# Side-chain changes in a minibinder against an actinomycete thioesterase

Target, a thioesterase from Actinomycetes: MTALKLQNASLVEYQVVVPIRWSDQDVNKHVNNATIVTLIEESRIQWLNKDAAKVGITTFDCPKVVVDLSVQYKLPVSAKSELSVKISTERIGNTSFVLRYRGVQAGEEVFQARTVLVVLDEETERPRVISFEERTYLSAYLVEGDSKS

Starting binder, 68 residues: FSPSERREVMALVRAIYEEGSREAYEALRAMVLRRYPSEEELRRARHELMVAMMLRALRDYAARYLPQ

A model of the two together, with the target as the first chain:
Amino acid sequence: MTALKLQNASLVEYQVVVPIRWSDQDVNKHVNNATIVTLIEESRIQWLNKDAAKVGITTFDCPKVVVDLSVQYKLPVSAKSELSVKISTERIGNTSFVLRYRGVQAGEEVFQARTVLVVLDEETERPRVISFEERTYLSAYLVEGDSKS
Amino acid sequence: FSPSERREVMALVRAIYEEGSREAYEALRAMVLRRYPSEEELRRARHELMVAMMLRALRDYAARYLPQ
């Protein structure tokens, strides 16, 4: 009983509402694809830089680089509705990790995205090992059925 | 969670992952059940950052060391 309850509780995505300005729209009242990439970054900054600090994890302020980005644009994005971005962790390697993003407006998935990030040493700017605290934070949002931690 | 509670949680989580500590698992589990005694309360709380980390550690321990 208790083990089943605990297992189900590990299936959450991080969620954040990302503001869209009316000026982010083109003449067709759609947010252009390049701006969507910026909104994806803003969602990740909220999760890793801002919210992680609230639980005492400040090392995500150290440099990270996106080494791969893919976006599937499903439906037009507009400023008329709130954009909710749901983030999960696909994989955690030694010096890199992979995040999945789902953008949702008015109950519809408007984009999917995936980024590969590498954590850097602040002084050398070379890849560094992901810390225990960072790994723990990312692991809390691992996608269903693929954790090998 | 207060700063001292956060430190306690992270110490238990570390002992679970680094040592496979049954004692740390039981202590963290008891803390979760004391704070969220019903399934409904826990379901609502699981979206909080600290709770998400606690529950993941408990799930990972159970998956590795417990048959159920």
């Amino acid at each position: 009983m208790t083990a089943l309850k605990l297992q189900n509780a590990s299936l959450v995505e991080y969620q954040v509402v990302v503001p869209i300005r009316w000026s982010d729209q083109d003449v067709n009242k759609h947010v252009n694809n390049a701006t969507i990439v910026t909104l994806i970054e803003e969602s990740r900054i909220q999760w890793l830089n801002k919210d992680a600090a609230k639980v005492g994890i400040t090392t995500f302020d150290c440099p990270k680089v996106v080494v791969d980005l893919s976006v599937q644009y499903k439906l037009p994005v507009s400023a008329k509705s709130e954009l909710s971005v749901k983030i999960s962790t696909e994989r955690i390697g030694n010096t890199s990790f992979v995040l999945r993003y789902r953008g949702v407006q008015a109950g519809e998935e408007v984009f999917q995205a995936r980024t590969v990030l590498v954590v850097l040493d602040e002084e050398t700017e070379r890849p560094r090992v992901i810390s225990f605290e960072e790994r723990t934070y990312l692991s809390a949002y691992l996608v269903e059925g693929d954790s090998k931690s | 969670f207060s700063p001292s509670e956060r430190r306690e949680v992270m110490a238990l989580v570390r002992a679970i992952y680094e040592e496979g500590s049954r004692e740390a698992y039981e202590a963290l589990r008891a803390m979760v059940l004391r704070r969220y005694p019903s399934e409904e309360e826990l379901r609502r709380a699981r979206h909080e950052l600290m709770v998400a980390m606690m529950l993941r550690a408990l799930r990972d321990y159970a998956a590795r060391y417990l048959p159920q």

The site combines the target's N-terminal stretch, from about Lys5 to Tyr14, with Asp51, Val55 and a helical surface running from Phe132 toward Leu142. The binder has four helices and meets the site mainly with helix 1, helix 3 and helix 4. Nothing here is measured: every structure and every effect on binding is a computed prediction.

## Trial 1: E39L

E39L in the binder is predicted to disfavor binding to the target. Glu39, in helix 3, lies against the target's Lys5, and leucine does the same. The change removes a negative charge beside a lysine and finds no new partner, but the contacts themselves do not explain the loss.

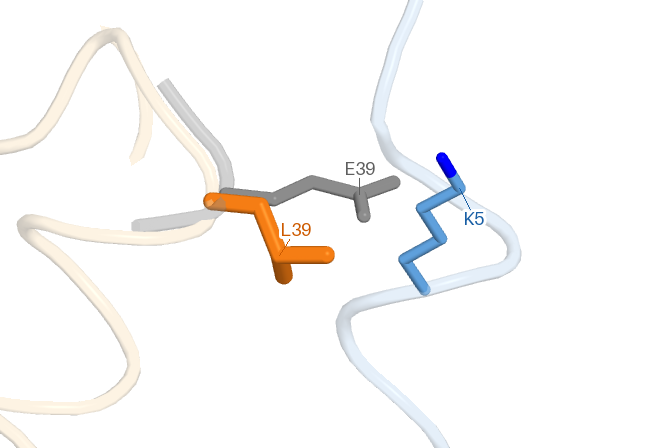
E39L beside the target's Lys5, with the old side chain in gray, the new one in orange and target residues in blue. Only one of the repeated predictions is pictured each time, with dashes for its possible hydrogen bonds; some don't hold up in repeat predictions, and the text doesn't count them.

## Trial 2: R59N

When R59N is modeled, the complex is destabilized. Arg59, in helix 4, rests on the target's Gln7 and Ser10. Asparagine keeps the Gln7 contact and hydrogen-bonds to Ser10. That bond apparently does not make up for arginine's length or charge.

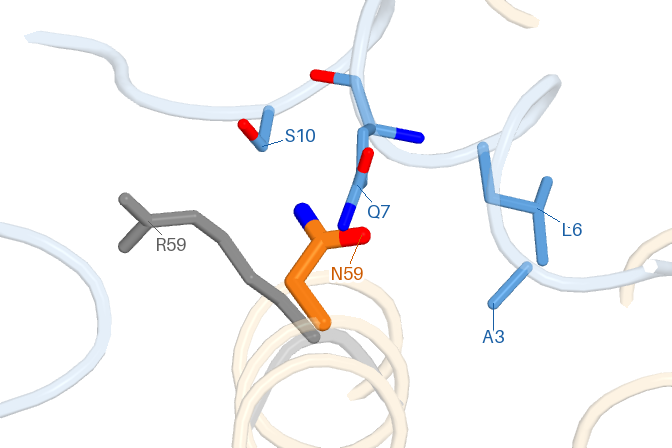
R59N with the target's Ala3, Leu6, Gln7 and Ser10.

## Trial 3: R14K

With R14K, the binder is expected to grip the target less well. Arg14, in helix 1, lies on the target's Phe132 and forms a salt bridge with its Glu133. Lysine keeps the ring contact but loses the bridge, and small packing gains elsewhere do not compensate. Positive charge alone seems insufficient; arginine's longer reach and forked guanidinium probably suit this carboxylate better.

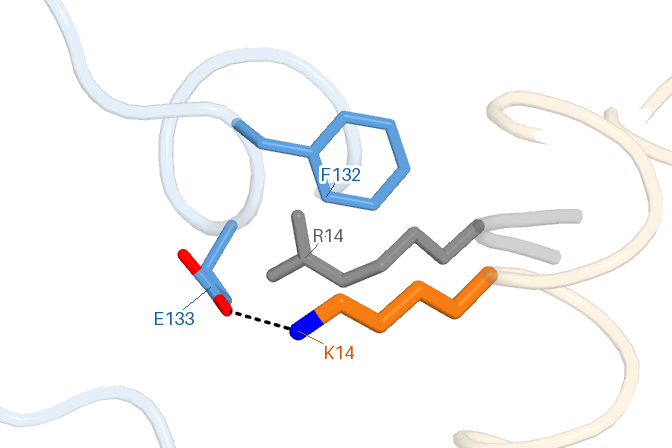
R14K with the target's Phe132 and Glu133.

## Trial 4: Y17D

Y17D, compared with the running best, produces much looser predicted binding. Tyr17, in helix 1, sits against the target's Phe132; with aspartate, the binder has no reliable placement on the target. A short, charged side chain is plausibly a poor substitute for an aromatic ring on this nonpolar surface.

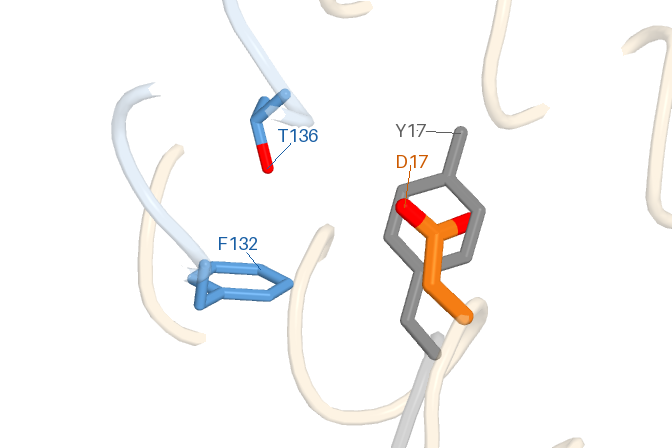
Y17D with the target's Phe132 and Thr136.

## Trial 5: E23A + M50G + R59A

With E23A + M50G + R59A, modeled binding drops sharply. Position 23, in helix 2, has no lasting target contact either way. In helix 4, Met50 covers the target's Val55, which glycine hardly reaches, and Ala59 only grazes the target's Gln7 and Ser10. The binder's Leu49 also leaves that valine. Lost packing and glycine's tendency to loosen a helix could both contribute, but the changes cannot be separated.

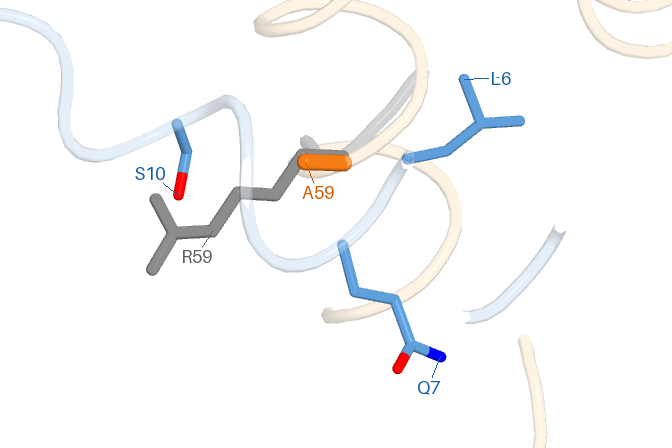
R59A with the target's Leu6, Gln7 and Ser10.

## Trial 6: M10Q + Y25M + H47S

After M10Q + Y25M + H47S, the binder shows a large loss in predicted affinity. In the running best, Met10 of helix 1 brushes the target's Glu133 and Thr136, Tyr25 of helix 2 makes no consistent contact, and His47, in the loop before helix 4, leans on the target's Val12. The variant's placement is too uncertain to read contacts from. Shrinking His47 may remove useful packing, though either other change could be responsible.

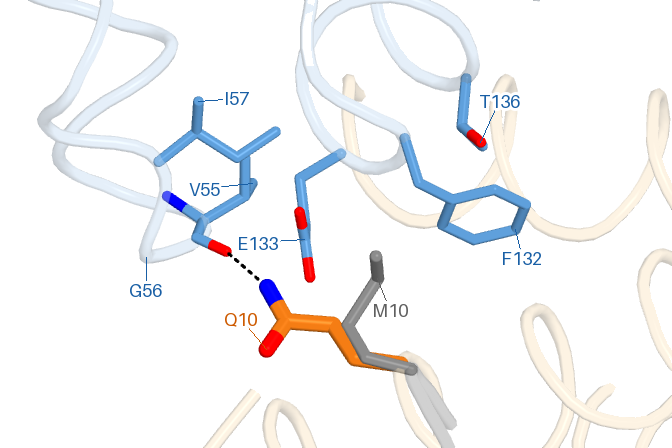
M10Q with the target's Val55, Ile57, Phe132, Glu133 and Thr136.

## Trial 7: S21D + M53V + R59A

S21D + M53V + R59A is predicted to strongly disfavor binding. Loop position 21 remains without a regular partner. Met53, in helix 4, spans the target's Val55, Thr136 and Tyr137, whereas valine reaches only Thr136. Ala59 again scarcely meets the target, and the binder's Leu49 loses the target's Tyr14 and Asp51. Shortening both helix 4 side chains probably leaves this face underpacked, though neither is tested alone.

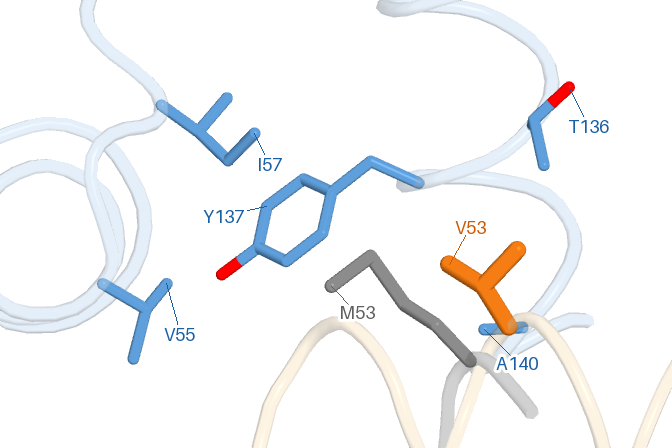
M53V with the target's Val55, Ile57, Thr136, Tyr137 and Ala140.

## Trial 8: R6M + L55K + D60S

When R6M + L55K + D60S is modeled, the complex is about as stable as before. In helix 1, Met6 takes over Arg6's contact with the target's Val55. In helix 4, the binder's Lys55 keeps leucine's contact with the target's Ala9 and adds a hydrogen bond to the backbone of its Ser10; position 60 has no persistent contact. Arginine and lysine both have hydrocarbon stems, which may let them trade places with nonpolar residues here. The starting design remains the running best.

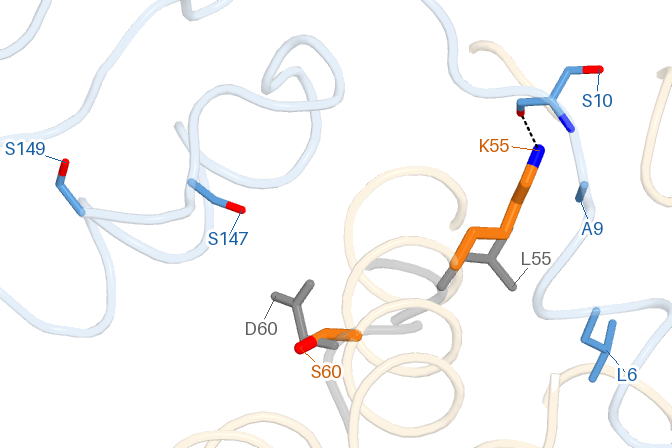
L55K and D60S with the target's Leu6, Ala9, Ser10, Ser147 and Ser149.

## Trial 9: M10L + E18M + L58K

With M10L + E18M + L58K, the binder is expected to grip the target far worse. In helix 1, Met10 only skims the target's Glu133 and Thr136, and Glu18 its Phe132; Leu58, in helix 4, has no regular target contact. The variant has no dependable binding position. Such light contacts do not explain the loss, and disturbed packing within the binder is only a possibility.

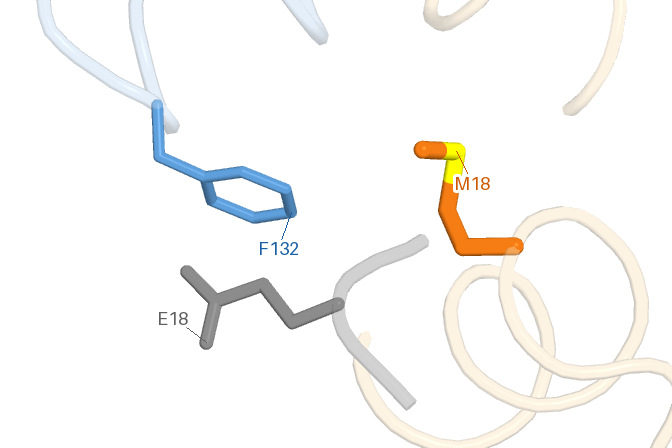
E18M near the target's Phe132, with the variant laid onto the earlier design's pose.

## Trial 10: Y17I + L55P + L58F

Y17I + L55P + L58F, compared with the running best, produces much looser computed binding. The binder gives up Tyr17's ring against the target's Phe132 and Leu55's side chain against its Ala9, while position 58 starts without a firm partner. No trustworthy arrangement emerges. Proline in the middle of helix 4 would disrupt backbone hydrogen bonding, making it a suspect alongside the lost tyrosine.

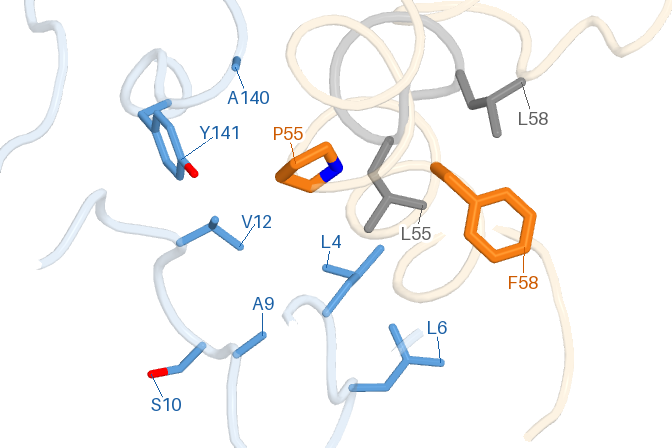
L55P and L58F with the target's Leu6, Ala9, Ser10, Val12, Ala140 and Tyr141.

## Trial 11: R14D

With R14D, modeled binding falls steeply. Arg14's packing on the target's Phe132 and salt bridge to its Glu133 give way to a complex with no well-defined geometry. Aspartate is too short to replace that packing fully and would probably repel the glutamate.

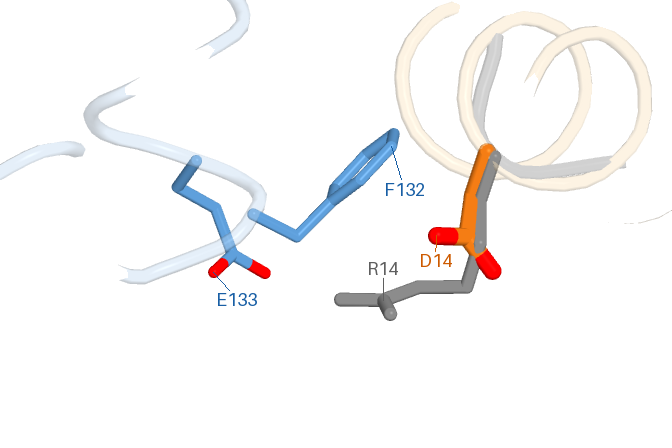
R14D near the target's Phe132 and Glu133, with the variant laid onto the earlier design's pose.

## Trial 12: L49P

After L49P, the binder shows a gain in predicted affinity. Leu49, near the start of helix 4, touches the target's Tyr14, Asp51, Val55 and Tyr137; proline keeps a clear contact only with Tyr137. Elsewhere, the binder's Arg59 gains a salt bridge to the target's Glu144, and its Arg46 loses the target's Val12. Local packing does not explain the gain. Proline is well tolerated in a helix's first turn and may stiffen it or let it seat differently. L49P is carried forward.

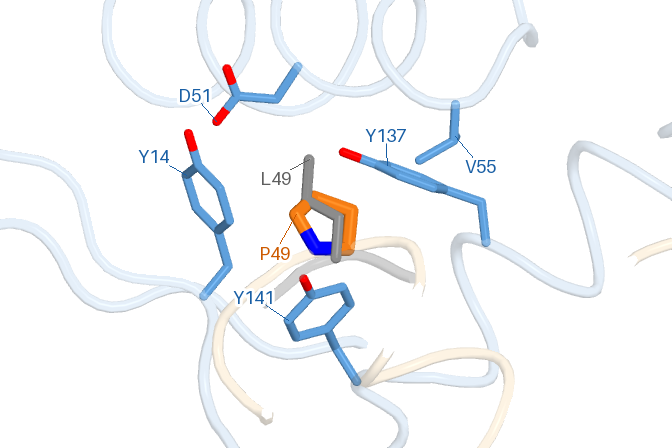
L49P with the target's Tyr14, Asp51, Val55, Tyr137 and Tyr141.

## Trial 13: R46K + A52V + R56Y

R46K + A52V + R56Y is predicted to disfavor binding heavily. In helix 3, lysine only brushes the target's Ala9, where Arg46 sits firmly. In helix 4, Val52 adds the target's Val12 and Ala140 to alanine's contact with Tyr141. Tyr56 lies on the target's Ser139 and Ala140 but loses Arg56's hydrogen bonds to the backbone of Ser139 and Leu142. Arginine suits exposed carbonyls at a helix end, so that loss is a plausible cause, although crowding by valine or the weaker contact at 46 could contribute.

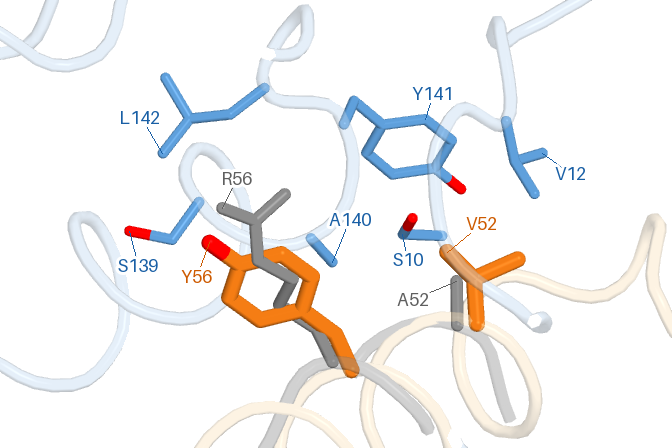
R56Y and A52V with the target's Ser10, Val12, Ser139, Ala140, Tyr141 and Leu142.

## Trial 14: M53I

When M53I is modeled, the complex is essentially unaffected. Isoleucine keeps Met53's contacts with the target's Thr136 and Tyr137 while giving up its Val55 and Ala140. Covering the threonine and tyrosine may be enough for this helix 4 position; valine, in trial 7, misses the tyrosine. Met53 stays.

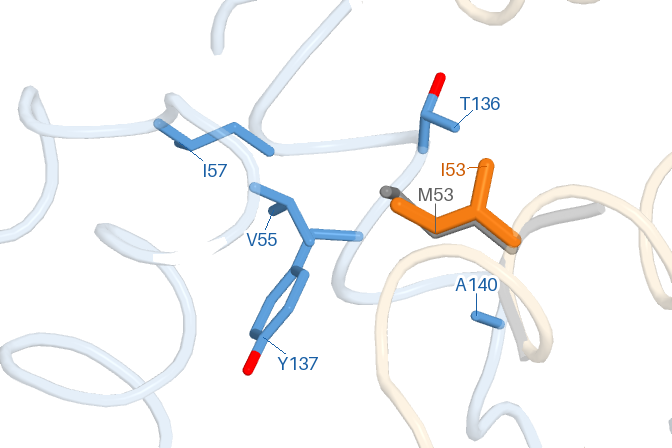
M53I with the target's Val55, Ile57, Thr136, Tyr137 and Ala140.

## Trial 15: R14N

With R14N, the binder is expected to grip the target much worse. Asparagine still touches the target's Phe132 but cannot form the salt bridge to its Glu133. Lysine, aspartate and asparagine all fall short here, suggesting that arginine's reach and charge work together.

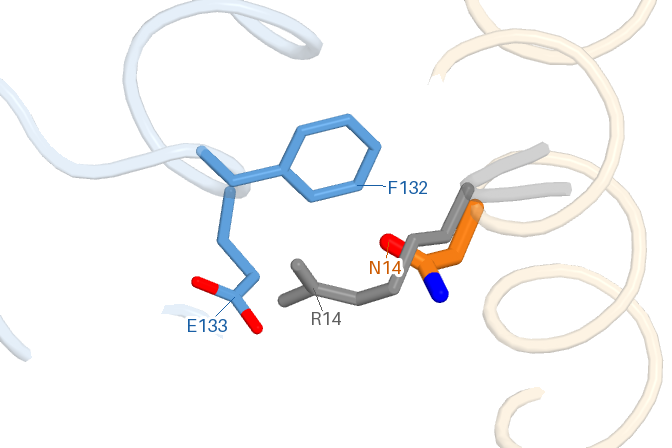
R14N with the target's Phe132 and Glu133.

## Trial 16: R6P + V13N + E39W

R6P + V13N + E39W, compared with the running best, produces tighter predicted binding. Early in helix 1, Pro6 keeps the contact with the target's Val55, and Asn13 adds the target's Thr136 to valine's contact with Phe132. In helix 3, Glu39 by now only grazes the target's Lys5, whereas tryptophan lies on both Lys5 and Ala9, its broad ring covering more than leucine does in trial 1. The binder's Met10 also settles against the target's Ile57 and Phe132. Wider packing at both patches may explain the gain, but no change can be credited alone. All three are carried forward.

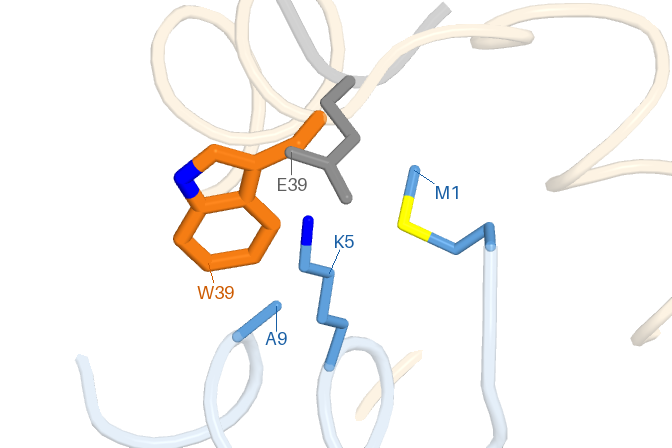
E39W with the target's Met1, Lys5 and Ala9.

## Trial 17: E18D

With E18D, modeled binding holds steady. Both acids make only glancing contact with the target's Phe132 from helix 1, so shortening the side chain probably costs little. A new hydrogen bond from the binder's Arg46 to the backbone of the target's Asn8 brings no net gain, and Glu18 stays.

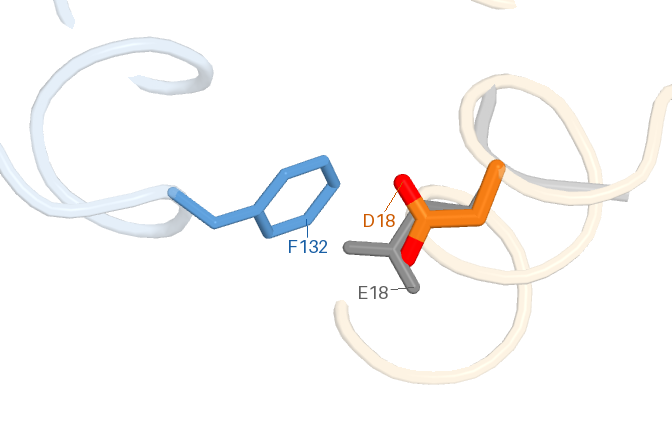
E18D near the target's Phe132.

## Trial 18: L33M

After L33M, the binder's predicted affinity is on a par with the running best. Leu33, in helix 2, meets the target's Met1 and Leu6; methionine keeps only Met1. This patch seems to accept either nonpolar side chain, and Leu33 stays.

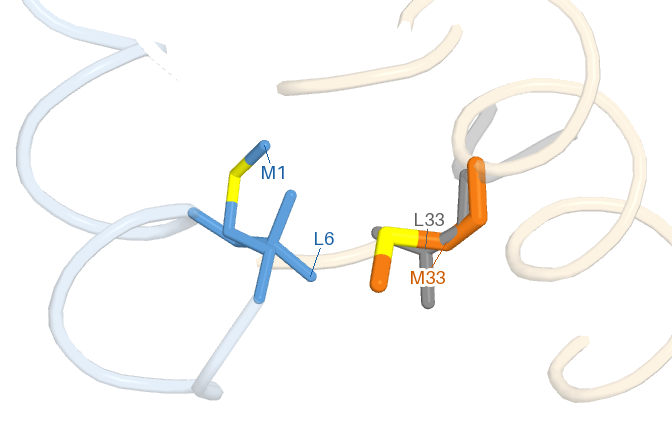
L33M with the target's Met1 and Leu6.

## The resulting design

The best design overall comes from trial 16 and carries R6P + V13N + E39W + L49P. Its predicted binding is far better than the starting design's, and its interface is modeled with confidence.

Final binder: FSPSEPREVMALNRAIYEEGSREAYEALRAMVLRRYPSWEELRRARHEPMVAMMLRALRDYAARYLPQ

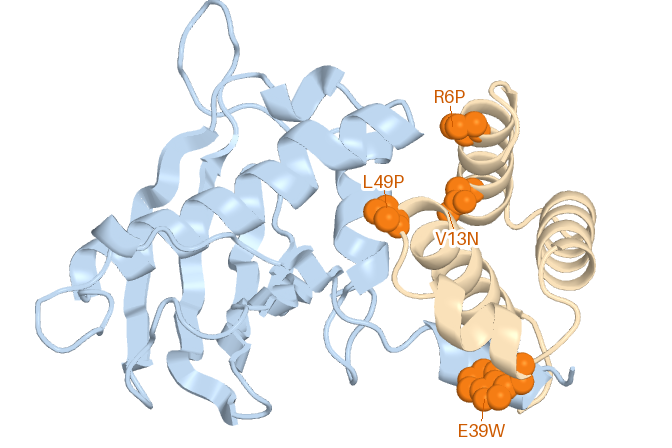
The whole final complex, with the target in pale blue, the binder in pale orange and side chains that differ from the start as orange spheres.

## What the target wants from a binder

The predictions speak most clearly around the target's Phe132 and Glu133. They favor arginine at binder position 14, packing on the ring and pairing with the acid, and tyrosine at 17. The binder's Met10 and Asn13 complete this patch, though neither is tested alone.

Along helix 4, the favored design has proline at 49, methionine at 50 over the target's Val55, and methionine or isoleucine at 53 against its Thr136 and Tyr137. The binder's Arg56 bonds to the target backbone at Ser139 and Leu142, and its His47 hydrogen-bonds to the target's Glu13, Gln15 and Tyr141. Support for keeping 47, 50 and 56 comes only from contacts and combined changes.

At the target's N-terminal stretch, the predictions favor arginine over asparagine at binder position 59, with Leu33, Leu42, Arg46 and Trp39 supplying packing, the tryptophan as part of a combined gain.

They argue against replacing the binder's Arg14, putting an acid at 14 or 17, or using leucine at 39. More tentatively, they discourage trimming the contact side chains of helix 4 or placing proline in its middle, even though proline near its start is favored.